User: The target is UPF0235 protein WQQ_16460, from bacteria.

Target sequence: MSATRLRLRVSPKASSNRLVGWHGEALKLRVTAAPERGKANDAVIGLLAEALDVPRQSITLVHGETAQDKIVEIAALDDGEIKRRITAWL

Starting antibody Fv, numbered sequentially along each chain: VH: EVKLEESGGGLVQPGGSMKLSCATSGFNDNINRVDWVRQSPEKGLEWVAEIYNKENNYATYYAESVKGRFTISRDDSKRRVYLQMNTLRAEDTGIYYCTGFDRRKLAYAYWGQGTLVTVSA VL: DVVMTQTPLSLPVSLGNQASISCRSSQSLSKKIFGKVLHWYLQKPGQSPKLLIYKASNRASGVPDRFSGSGSGTDFTLKISRVEAEDLGVYFCSQSAYVPPTFGSGTKLEIK

Structure prediction before any mutation:
Amino acid sequence: MSATRLRLRVSPKASSNRLVGWHGEALKLRVTAAPERGKANDAVIGLLAEALDVPRQSITLVHGETAQDKIVEIAALDDGEIKRRITAWL
Amino acid sequence: EVKLEESGGGLVQPGGSMKLSCATSGFNDNINRVDWVRQSPEKGLEWVAEIYNKENNYATYYAESVKGRFTISRDDSKRRVYLQMNTLRAEDTGIYYCTGFDRRKLAYAYWGQGTLVTVSA
Amino acid sequence: DVVMTQTPLSLPVSLGNQASISCRSSQSLSKKIFGKVLHWYLQKPGQSPKLLIYKASNRASGVPDRFSGSGSGTDFTLKISRVEAEDLGVYFCSQSAYVPPTFGSGTKLEIK
Repeated sequence: MSATRLRLRVSPKASSNRLVGWHGEALKLRVTAAPERGKANDAVIGLLAEALDVPRQSITLVHGETAQDKIVEIAALDDGEIKRRITAWL
Repeated sequence: EVKLEESGGGLVQPGGSMKLSCATSGFNDNINRVDWVRQSPEKGLEWVAEIYNKENNYATYYAESVKGRFTISRDDSKRRVYLQMNTLRAEDTGIYYCTGFDRRKLAYAYWGQGTLVTVSA
Repeated sequence: DVVMTQTPLSLPVSLGNQASISCRSSQSLSKKIFGKVLHWYLQKPGQSPKLLIYKASNRASGVPDRFSGSGSGTDFTLKISRVEAEDLGVYFCSQSAYVPPTFGSGTKLEIK
């Protein structure tokens, strides 16, 4: 089973952790964590793991460690399943 | 006032087809999709299919037991949701409810009255 | 699919007495971010189901305060503090934390 890449647009220092919606192929989301020292990245991975019902270690940040535009890889789910599971929370 | 009203049920032979309709009105911004849920004595309440709103590109999903046989669709200009049921089986017998899913409650906040589908030889 | 197990299946009760209905799920419905994604529906005789309690403990609009929900993880409870005749019917728990959404088999509340 290959990993699937998902593009993200992340807003840090928000009032809550939440999924915002799709903008094209990118998922917009917000986290309360500050952007420094990987805190926002940890919050993003936590939010995705819960929404997708996968272990945190199934999700790897592959681009944009310090940027608002990020790419993660998600093991064991294809693109259609990711979209279905995410959309169910929107 | 949110309202859902199902129609189109009836008696059909195994292998036959039937199309259900759901008239919708009064939807608020929290209702992000319409689901068909059916009820039978043998299986109780069972989710069948769902169709999301325009903002979610009208995405559709189906229970495994109906994939390839049922098609959910909607026409926002007519405020209707449809369930096309092909290759019907005895186990598809039940009362079919049209429901409005509230995305903030994460629950089926609104239910129609149901329409009975009987699949029998 | 997540299995929802209700007990009891039939609950005879005297008017004015308390009723308690249990729902257990095969996976945790307590989500850190999304909350407790467990709901209760009431189907009165001859009617469609109606939302009673959402997210474990929140009463839907118009639901009397004698109805309360509680629980976490895989164990949830619905209580009716003083059963009235209008409360008769079948109570279903349901989860929407996992696809597909699933329902319990129901608990029939009836007057003894």

Expert: All structures and outcomes here are computed by a structural model, so they are plausible but untested.

User: What about heavy-chain p.Asn56Leu with light-chain p.Lys31His, p.Lys32Pro and p.Ile33Thr? Asn56 touches target Thr87. The other three, in CDR-L1, contact target Glu50, and Ile33 also meets target Leu47.

Expert: This variant is predicted to bind much more weakly than the start, with no reliable placement on the target. Proline lacks an amide hydrogen, so it may break Lys32's backbone hydrogen bond to Glu50.

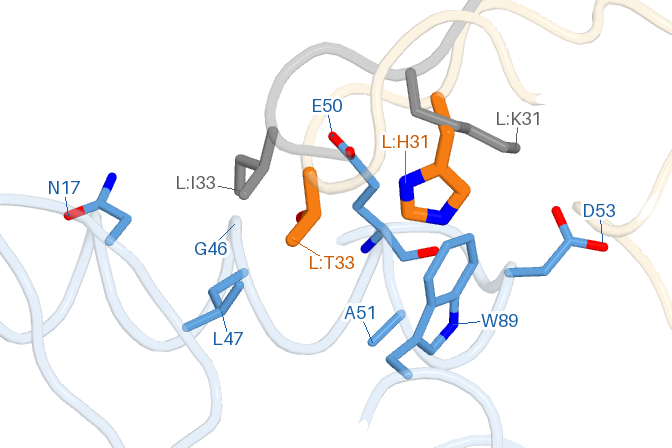
Light-chain p.Ile33Thr and p.Lys31His near target Leu47 and Glu50, overlaid on the earlier pose, with old side chains gray, new ones orange and target residues blue. These views use one predicted model apiece and draw its polar contacts as dashes; the text goes by what most predictions agree on, which may be fewer bonds.

User: And heavy-chain p.Tyr52Phe and p.Arg103Lys with light-chain p.Phe34Asn and p.Val99Ile? Tyr52, Arg103 and Val99 touch target Thr87, Leu90 and Arg84, respectively. Phe34 lies against target Glu50, Ala51 and Trp89.

Expert: It is a far poorer predicted binder, and its position is uncertain. Small, polar asparagine probably covers that largely nonpolar patch badly, though any of the swaps could contribute.

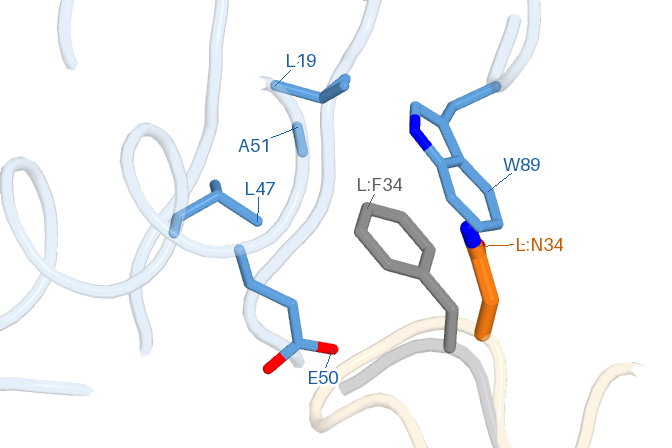
Light-chain p.Phe34Asn near target Ala51 and Trp89, overlaid on the earlier pose.

User: What of light-chain p.Ile33Pro and p.Tyr98His? Ile33 touches target Leu47 and Glu50, bonding to the latter through its backbone. Tyr98, in CDR-L3, rests on target Asp53.

Expert: The pair is predicted to bind better and becomes the current lead. Pro33 trades Glu50 for target Asn17, and Phe34 loses its backbone bond to Glu50. However, His98 hydrogen-bonds to Asp53, while light-chain Lys31 gains a salt bridge there and a bond to Glu50's backbone. Heavy-chain Glu50 also pairs with target Arg84. These polar gains likely outweigh the losses.

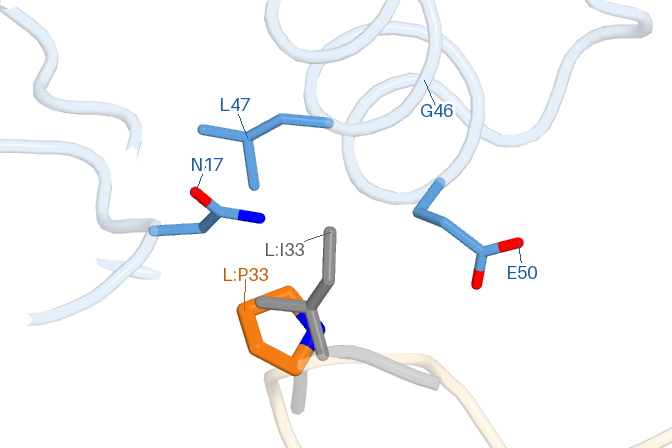
Light-chain p.Ile33Pro beside target Asn17 and Leu47.

User: Building on that, what about heavy-chain p.Arg103Lys with light-chain p.Ser30Gly and p.Lys32Asn? Arg103 touches target Leu90, Ser30 grazes target Glu50, and Lys32's backbone bonds to it.

Expert: It is predicted to bind far worse, with no dependable pose. Glycine may loosen CDR-L1, or lysine may cover Leu90 less well, but the cause is unresolved.

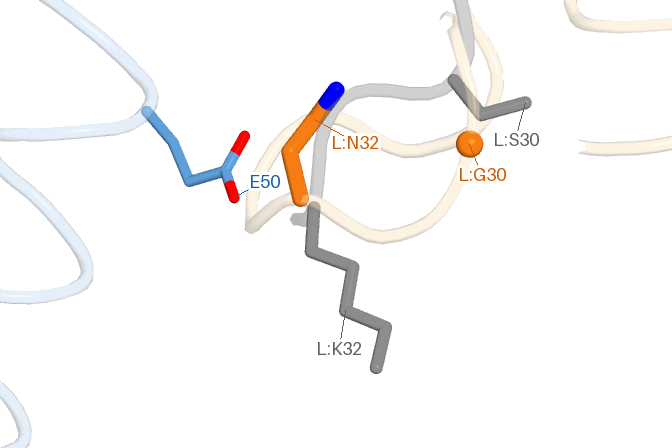
Light-chain p.Lys32Asn and p.Ser30Gly near target Glu50.

User: Suppose heavy-chain p.Asn56Arg joins light-chain p.Lys32Leu, p.Phe34Pro and p.Ser96Arg? Asn56 meets target Thr87, Lys32 bonds to target Glu50, and Ser96 brushes target Trp89. Phe34 now reaches target Leu19 as well as Glu50, Ala51 and Trp89.

Expert: The combination is predicted to bind much more weakly and finds no clear placement. Proline removes the aromatic ring and may distort the loop, while the arginines could crowd the interface.

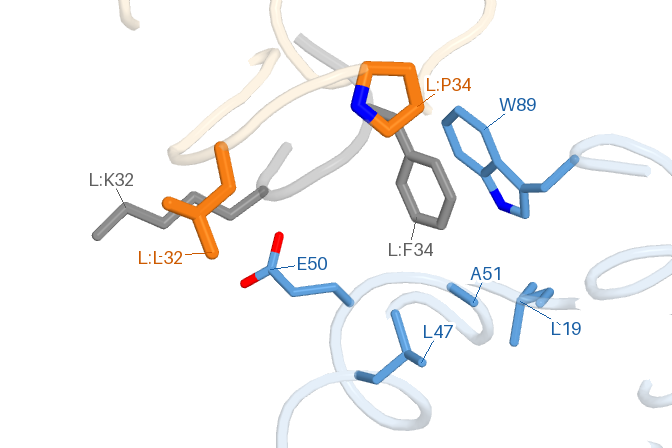
Light-chain p.Phe34Pro and p.Lys32Leu near target Glu50 and Trp89, overlaid on the earlier pose.

User: How about heavy-chain p.Arg33Tyr and p.Arg103Tyr with light-chain p.Phe34Met and p.Pro100Asp? Arg33 skims target Ala88, Arg103 touches target Leu90, Phe34 adjoins target Trp89, and Pro100 has no lasting contact.

Expert: This is a much poorer predicted binder, without a trustworthy pose. Flexible methionine may not substitute for a flat ring, and losing proline could reshape CDR-L3.

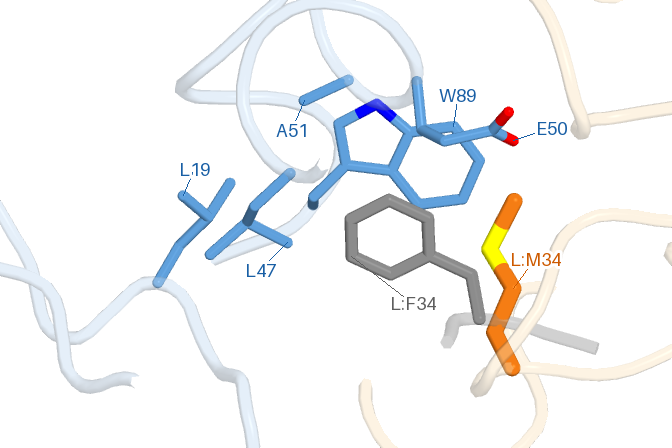
Light-chain p.Phe34Met near target Leu19 and Trp89, overlaid on the earlier pose.

User: And light-chain p.Pro33Arg, p.Phe34Trp, p.Val37Asp and p.Ser96Gln? Pro33 touches target Asn17 and Leu47. The others contact target Trp89, Ser96 only lightly.

Expert: They are predicted to bind far worse, leaving the pose undetermined. Aspartate would put a charge against Trp89's ring, a plausible cost, although the bulkier replacements may also interfere.

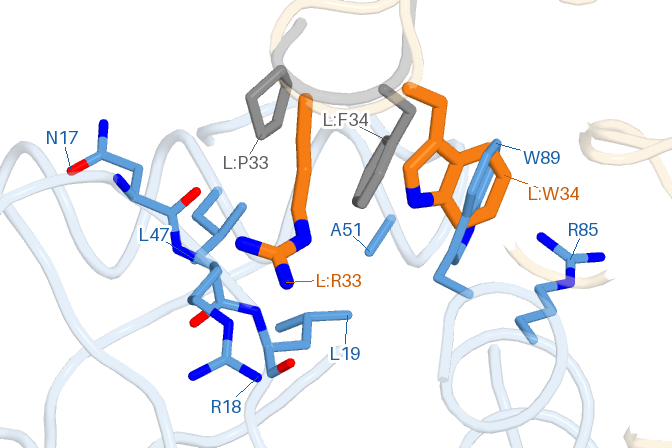
Light-chain p.Phe34Trp and p.Pro33Arg near target Leu47 and Trp89, overlaid on the earlier pose.

User: What happens with heavy-chain p.Leu106Ala and light-chain p.Phe34Tyr? Both old residues press against target Trp89, Leu106 from CDR-H3.

Expert: The variant is predicted to bind much more weakly. Ala106 makes no stable contact, and Tyr34 keeps Trp89 but loses target Leu19, Glu50 and Ala51. Alanine is probably too short, and tyrosine's hydroxyl may fit the patch poorly.

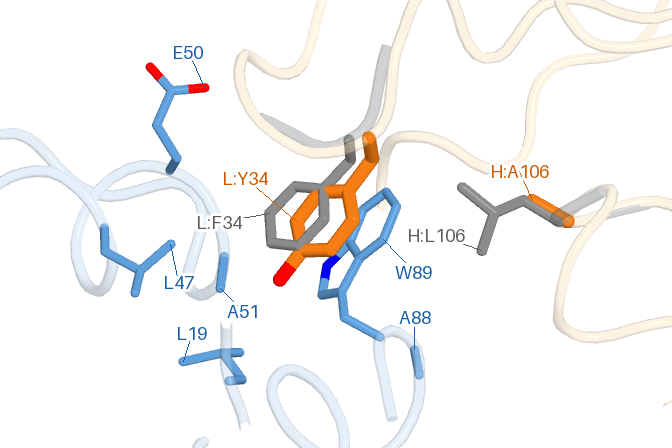
Light-chain p.Phe34Tyr and heavy-chain p.Leu106Ala around target Trp89.

User: What about heavy-chain p.Asn56Thr with light-chain p.Phe34Val and p.Pro100Phe? Asn56 touches target Thr87, Phe34 spans target Leu19 to Trp89, and Pro100 has no regular partner.

Expert: Again the variant is a far poorer predicted binder, with no settled pose. Valine likely lacks phenylalanine's reach, and replacing Pro100 may disturb its loop.

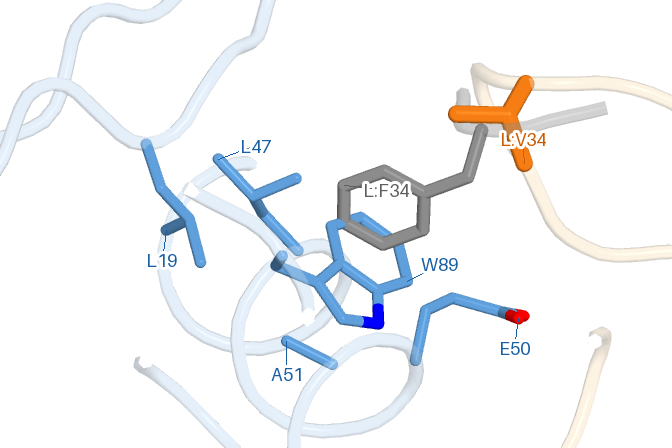
Light-chain p.Phe34Val near target Ala51 and Trp89.

User: And heavy-chain p.Lys105Leu with light-chain p.Pro33His and p.Val99Leu? Lys105 has no persistent contact, Pro33 touches target Asn17 and Leu47, and Val99 meets target Arg84.

Expert: This one is predicted to bind more tightly and takes over as the current lead. His33 keeps both neighbors and hydrogen-bonds to target Glu50 through its backbone and side chain, which proline cannot do. Leu99 extends to target Arg85. Those gains probably explain the result, since Leu105 still makes no stable contact.

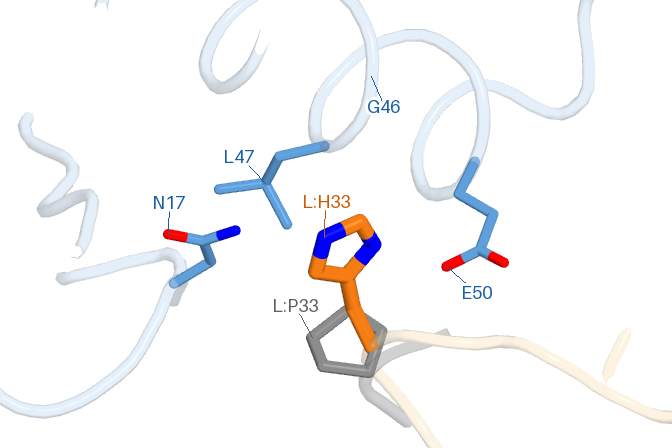
Light-chain p.Pro33His beside target Asn17, Leu47 and Glu50.

User: From there, what about light-chain p.His33Val and p.Leu99Val? His33 touches target Asn17 and Leu47 and bonds to Glu50, while Leu99 lies along target Arg84 and Arg85.

Expert: The pair is predicted to bind worse. Val33 retains Leu47 and the backbone bond but loses Asn17 and the side-chain bond, and Val99 misses Arg85. Length and hydrogen bonding both seem useful, though their shares cannot be separated.

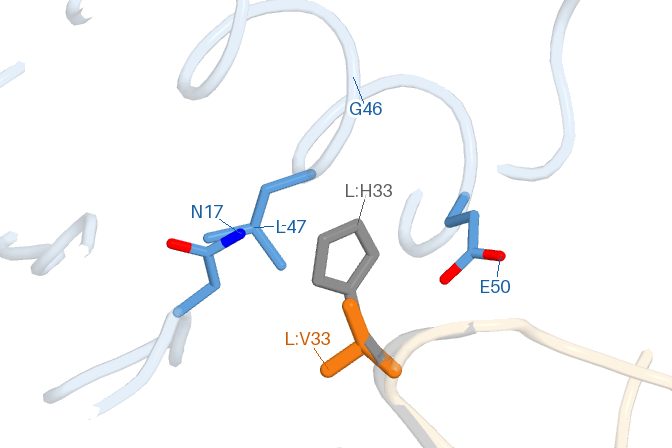
Light-chain p.His33Val near target Leu47 and Glu50.

User: What of light-chain p.Lys31Ala, p.Phe34Tyr and p.Leu99Val? Lys31 contacts target Glu50 and Trp89 and forms a salt bridge with Asp53. Phe34 covers target Leu19, Glu50, Ala51 and Trp89, and Leu99 reaches target Arg84 and Arg85.

Expert: It is predicted to bind far more weakly. Ala31 merely touches Glu50, Tyr34 meets only Trp89 and target Leu47, and Val99 drops Arg85. The lost charge pair likely compounds the poorer packing.

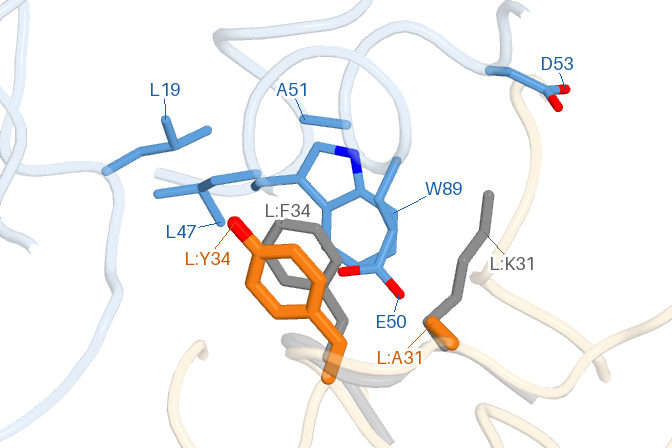
Light-chain p.Phe34Tyr and p.Lys31Ala near target Glu50, Asp53 and Trp89.

User: And light-chain p.Phe34Val with p.Leu99Ile, at those same target patches?

Expert: That makes a poorer predicted binder. Ile99 keeps both arginines, but Val34 holds only Trp89. Light-chain His33 now rests against target Glu50 and Trp89, losing Asn17 and its hydrogen bonds to Glu50. Removing the ring may let the loop shift.

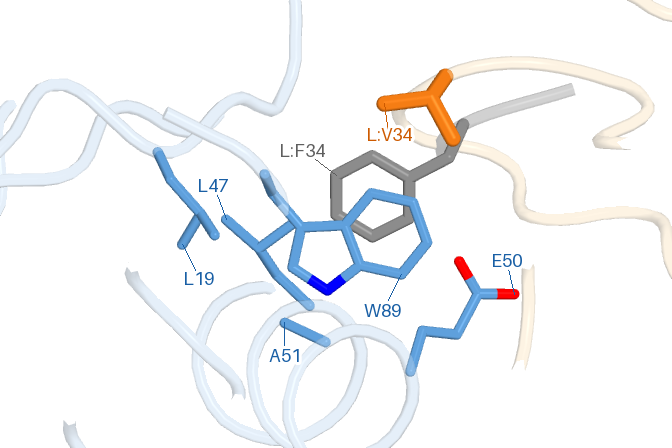
Light-chain p.Phe34Val near target Glu50 and Trp89.

User: How about heavy-chain p.Asn32Ser, p.Phe101Tyr and p.Leu106Phe with light-chain p.Val37Leu? Asn32 grazes target Thr87 and Leu90, Phe101 has no consistent contact, and Leu106 and Val37 touch target Trp89.

Expert: The set is predicted to bind better and becomes the current lead. Phe106 and Leu37 still meet Trp89, while Ser32 brushes Leu90 and Tyr101 brushes target Ala88. Larger nonpolar side chains may enclose Trp89 more snugly, but the contacts change little and no swap is isolated.

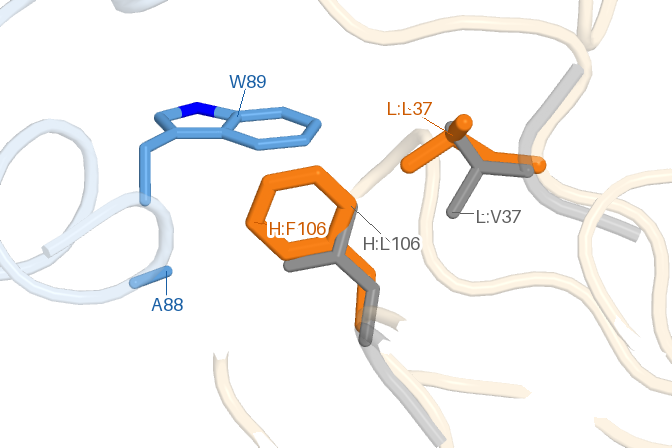
Heavy-chain p.Leu106Phe and light-chain p.Val37Leu near target Ala88 and Trp89.

User: What about heavy-chain p.Tyr101Arg and light-chain p.Phe34Ile? Tyr101 skims target Ala88, and Phe34 touches target Glu50, Ala51 and Trp89.

Expert: It is predicted to bind much worse. Heavy-chain Arg101, Ser32 and Tyr52 gain hydrogen bonds to the target backbone, but Ile34 trades Ala51 for Leu47. Light-chain His33 loses its side-chain bond to Glu50, and heavy-chain Asn56 leaves target Thr87. The new bonds apparently cannot offset the altered fit.

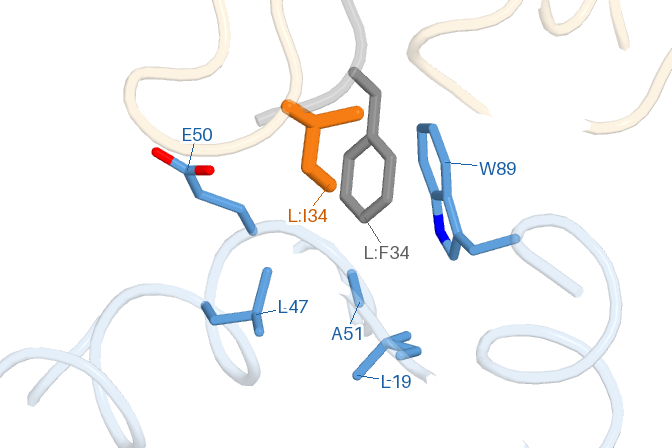
Light-chain p.Phe34Ile near target Leu47, Ala51 and Trp89.

User: And light-chain p.Lys32Arg, p.Phe34Trp and p.Leu37Ile? Lys32's backbone bonds to target Glu50, Phe34 touches Glu50, Ala51 and Trp89, and Leu37 also meets Trp89.

Expert: This variant is predicted to bind more weakly. Arg32 and Ile37 preserve their contacts, and Trp34 adds target Leu19 and Leu47. The contacts do not explain the decline, though tryptophan may be too bulky.

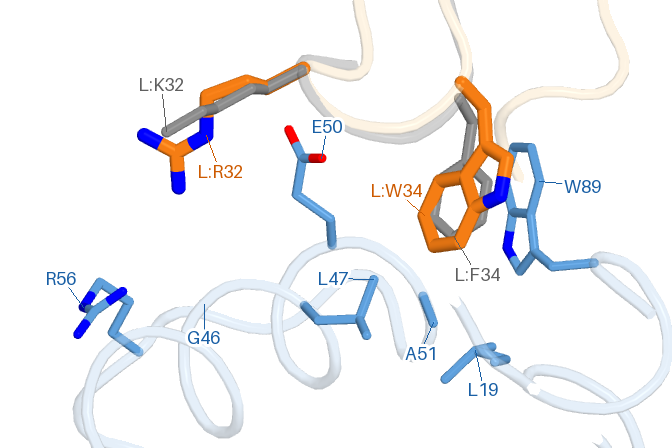
Light-chain p.Phe34Trp and p.Lys32Arg near target Leu19, Leu47 and Glu50.

User: Which design is best overall, and what does this target want?

Expert: The current lead is a far better predicted binder than the start, with a confidently modelled interface. It carries heavy-chain p.Asn32Ser, p.Phe101Tyr, p.Lys105Leu and p.Leu106Phe, plus light-chain p.Ile33His, p.Val37Leu, p.Tyr98His and p.Val99Leu.

Its sequence: VH: EVKLEESGGGLVQPGGSMKLSCATSGFNDNISRVDWVRQSPEKGLEWVAEIYNKENNYATYYAESVKGRFTISRDDSKRRVYLQMNTLRAEDTGIYYCTGYDRRLFAYAYWGQGTLVTVSA VL: DVVMTQTPLSLPVSLGNQASISCRSSQSLSKKHFGKLLHWYLQKPGQSPKLLIYKASNRASGVPDRFSGSGSGTDFTLKISRVEAEDLGVYFCSQSAHLPPTFGSGTKLEIK

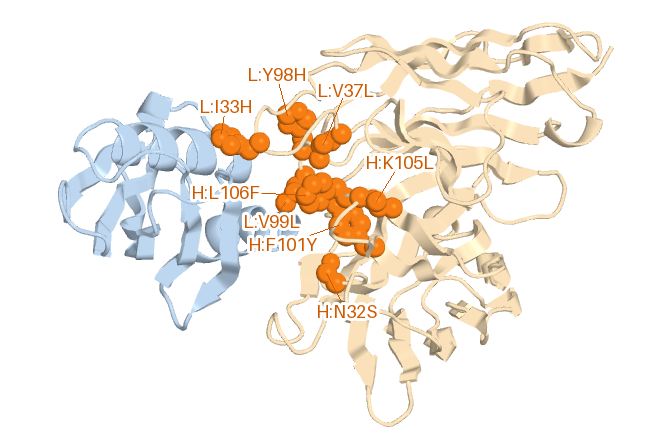
The final complex, with the target pale blue, the binder pale orange and side chains differing from the start as orange spheres.

The predictions favor surrounding target Trp89 with sizable nonpolar side chains: heavy-chain Phe106 and light-chain Leu37 and Phe34. Every variant replacing Phe34 fares worse, although each includes other swaps.

Target Glu50 and Asp53 suit hydrogen-bond donors and positive charge, supplied by light-chain Lys31, His33, His98 and the Lys32 backbone. Target Arg84 pairs with acidic heavy-chain Glu50, while light-chain Leu99 is long enough to reach both Arg84 and Arg85. Heavy-chain Tyr52, Asn56 and Arg103 cover target Thr87 and Leu90.

The predictions argue against small or charged replacements for the nonpolar residues around Trp89, removing Lys31's salt bridge, and adding contacts at the expense of CDR-L1's fit.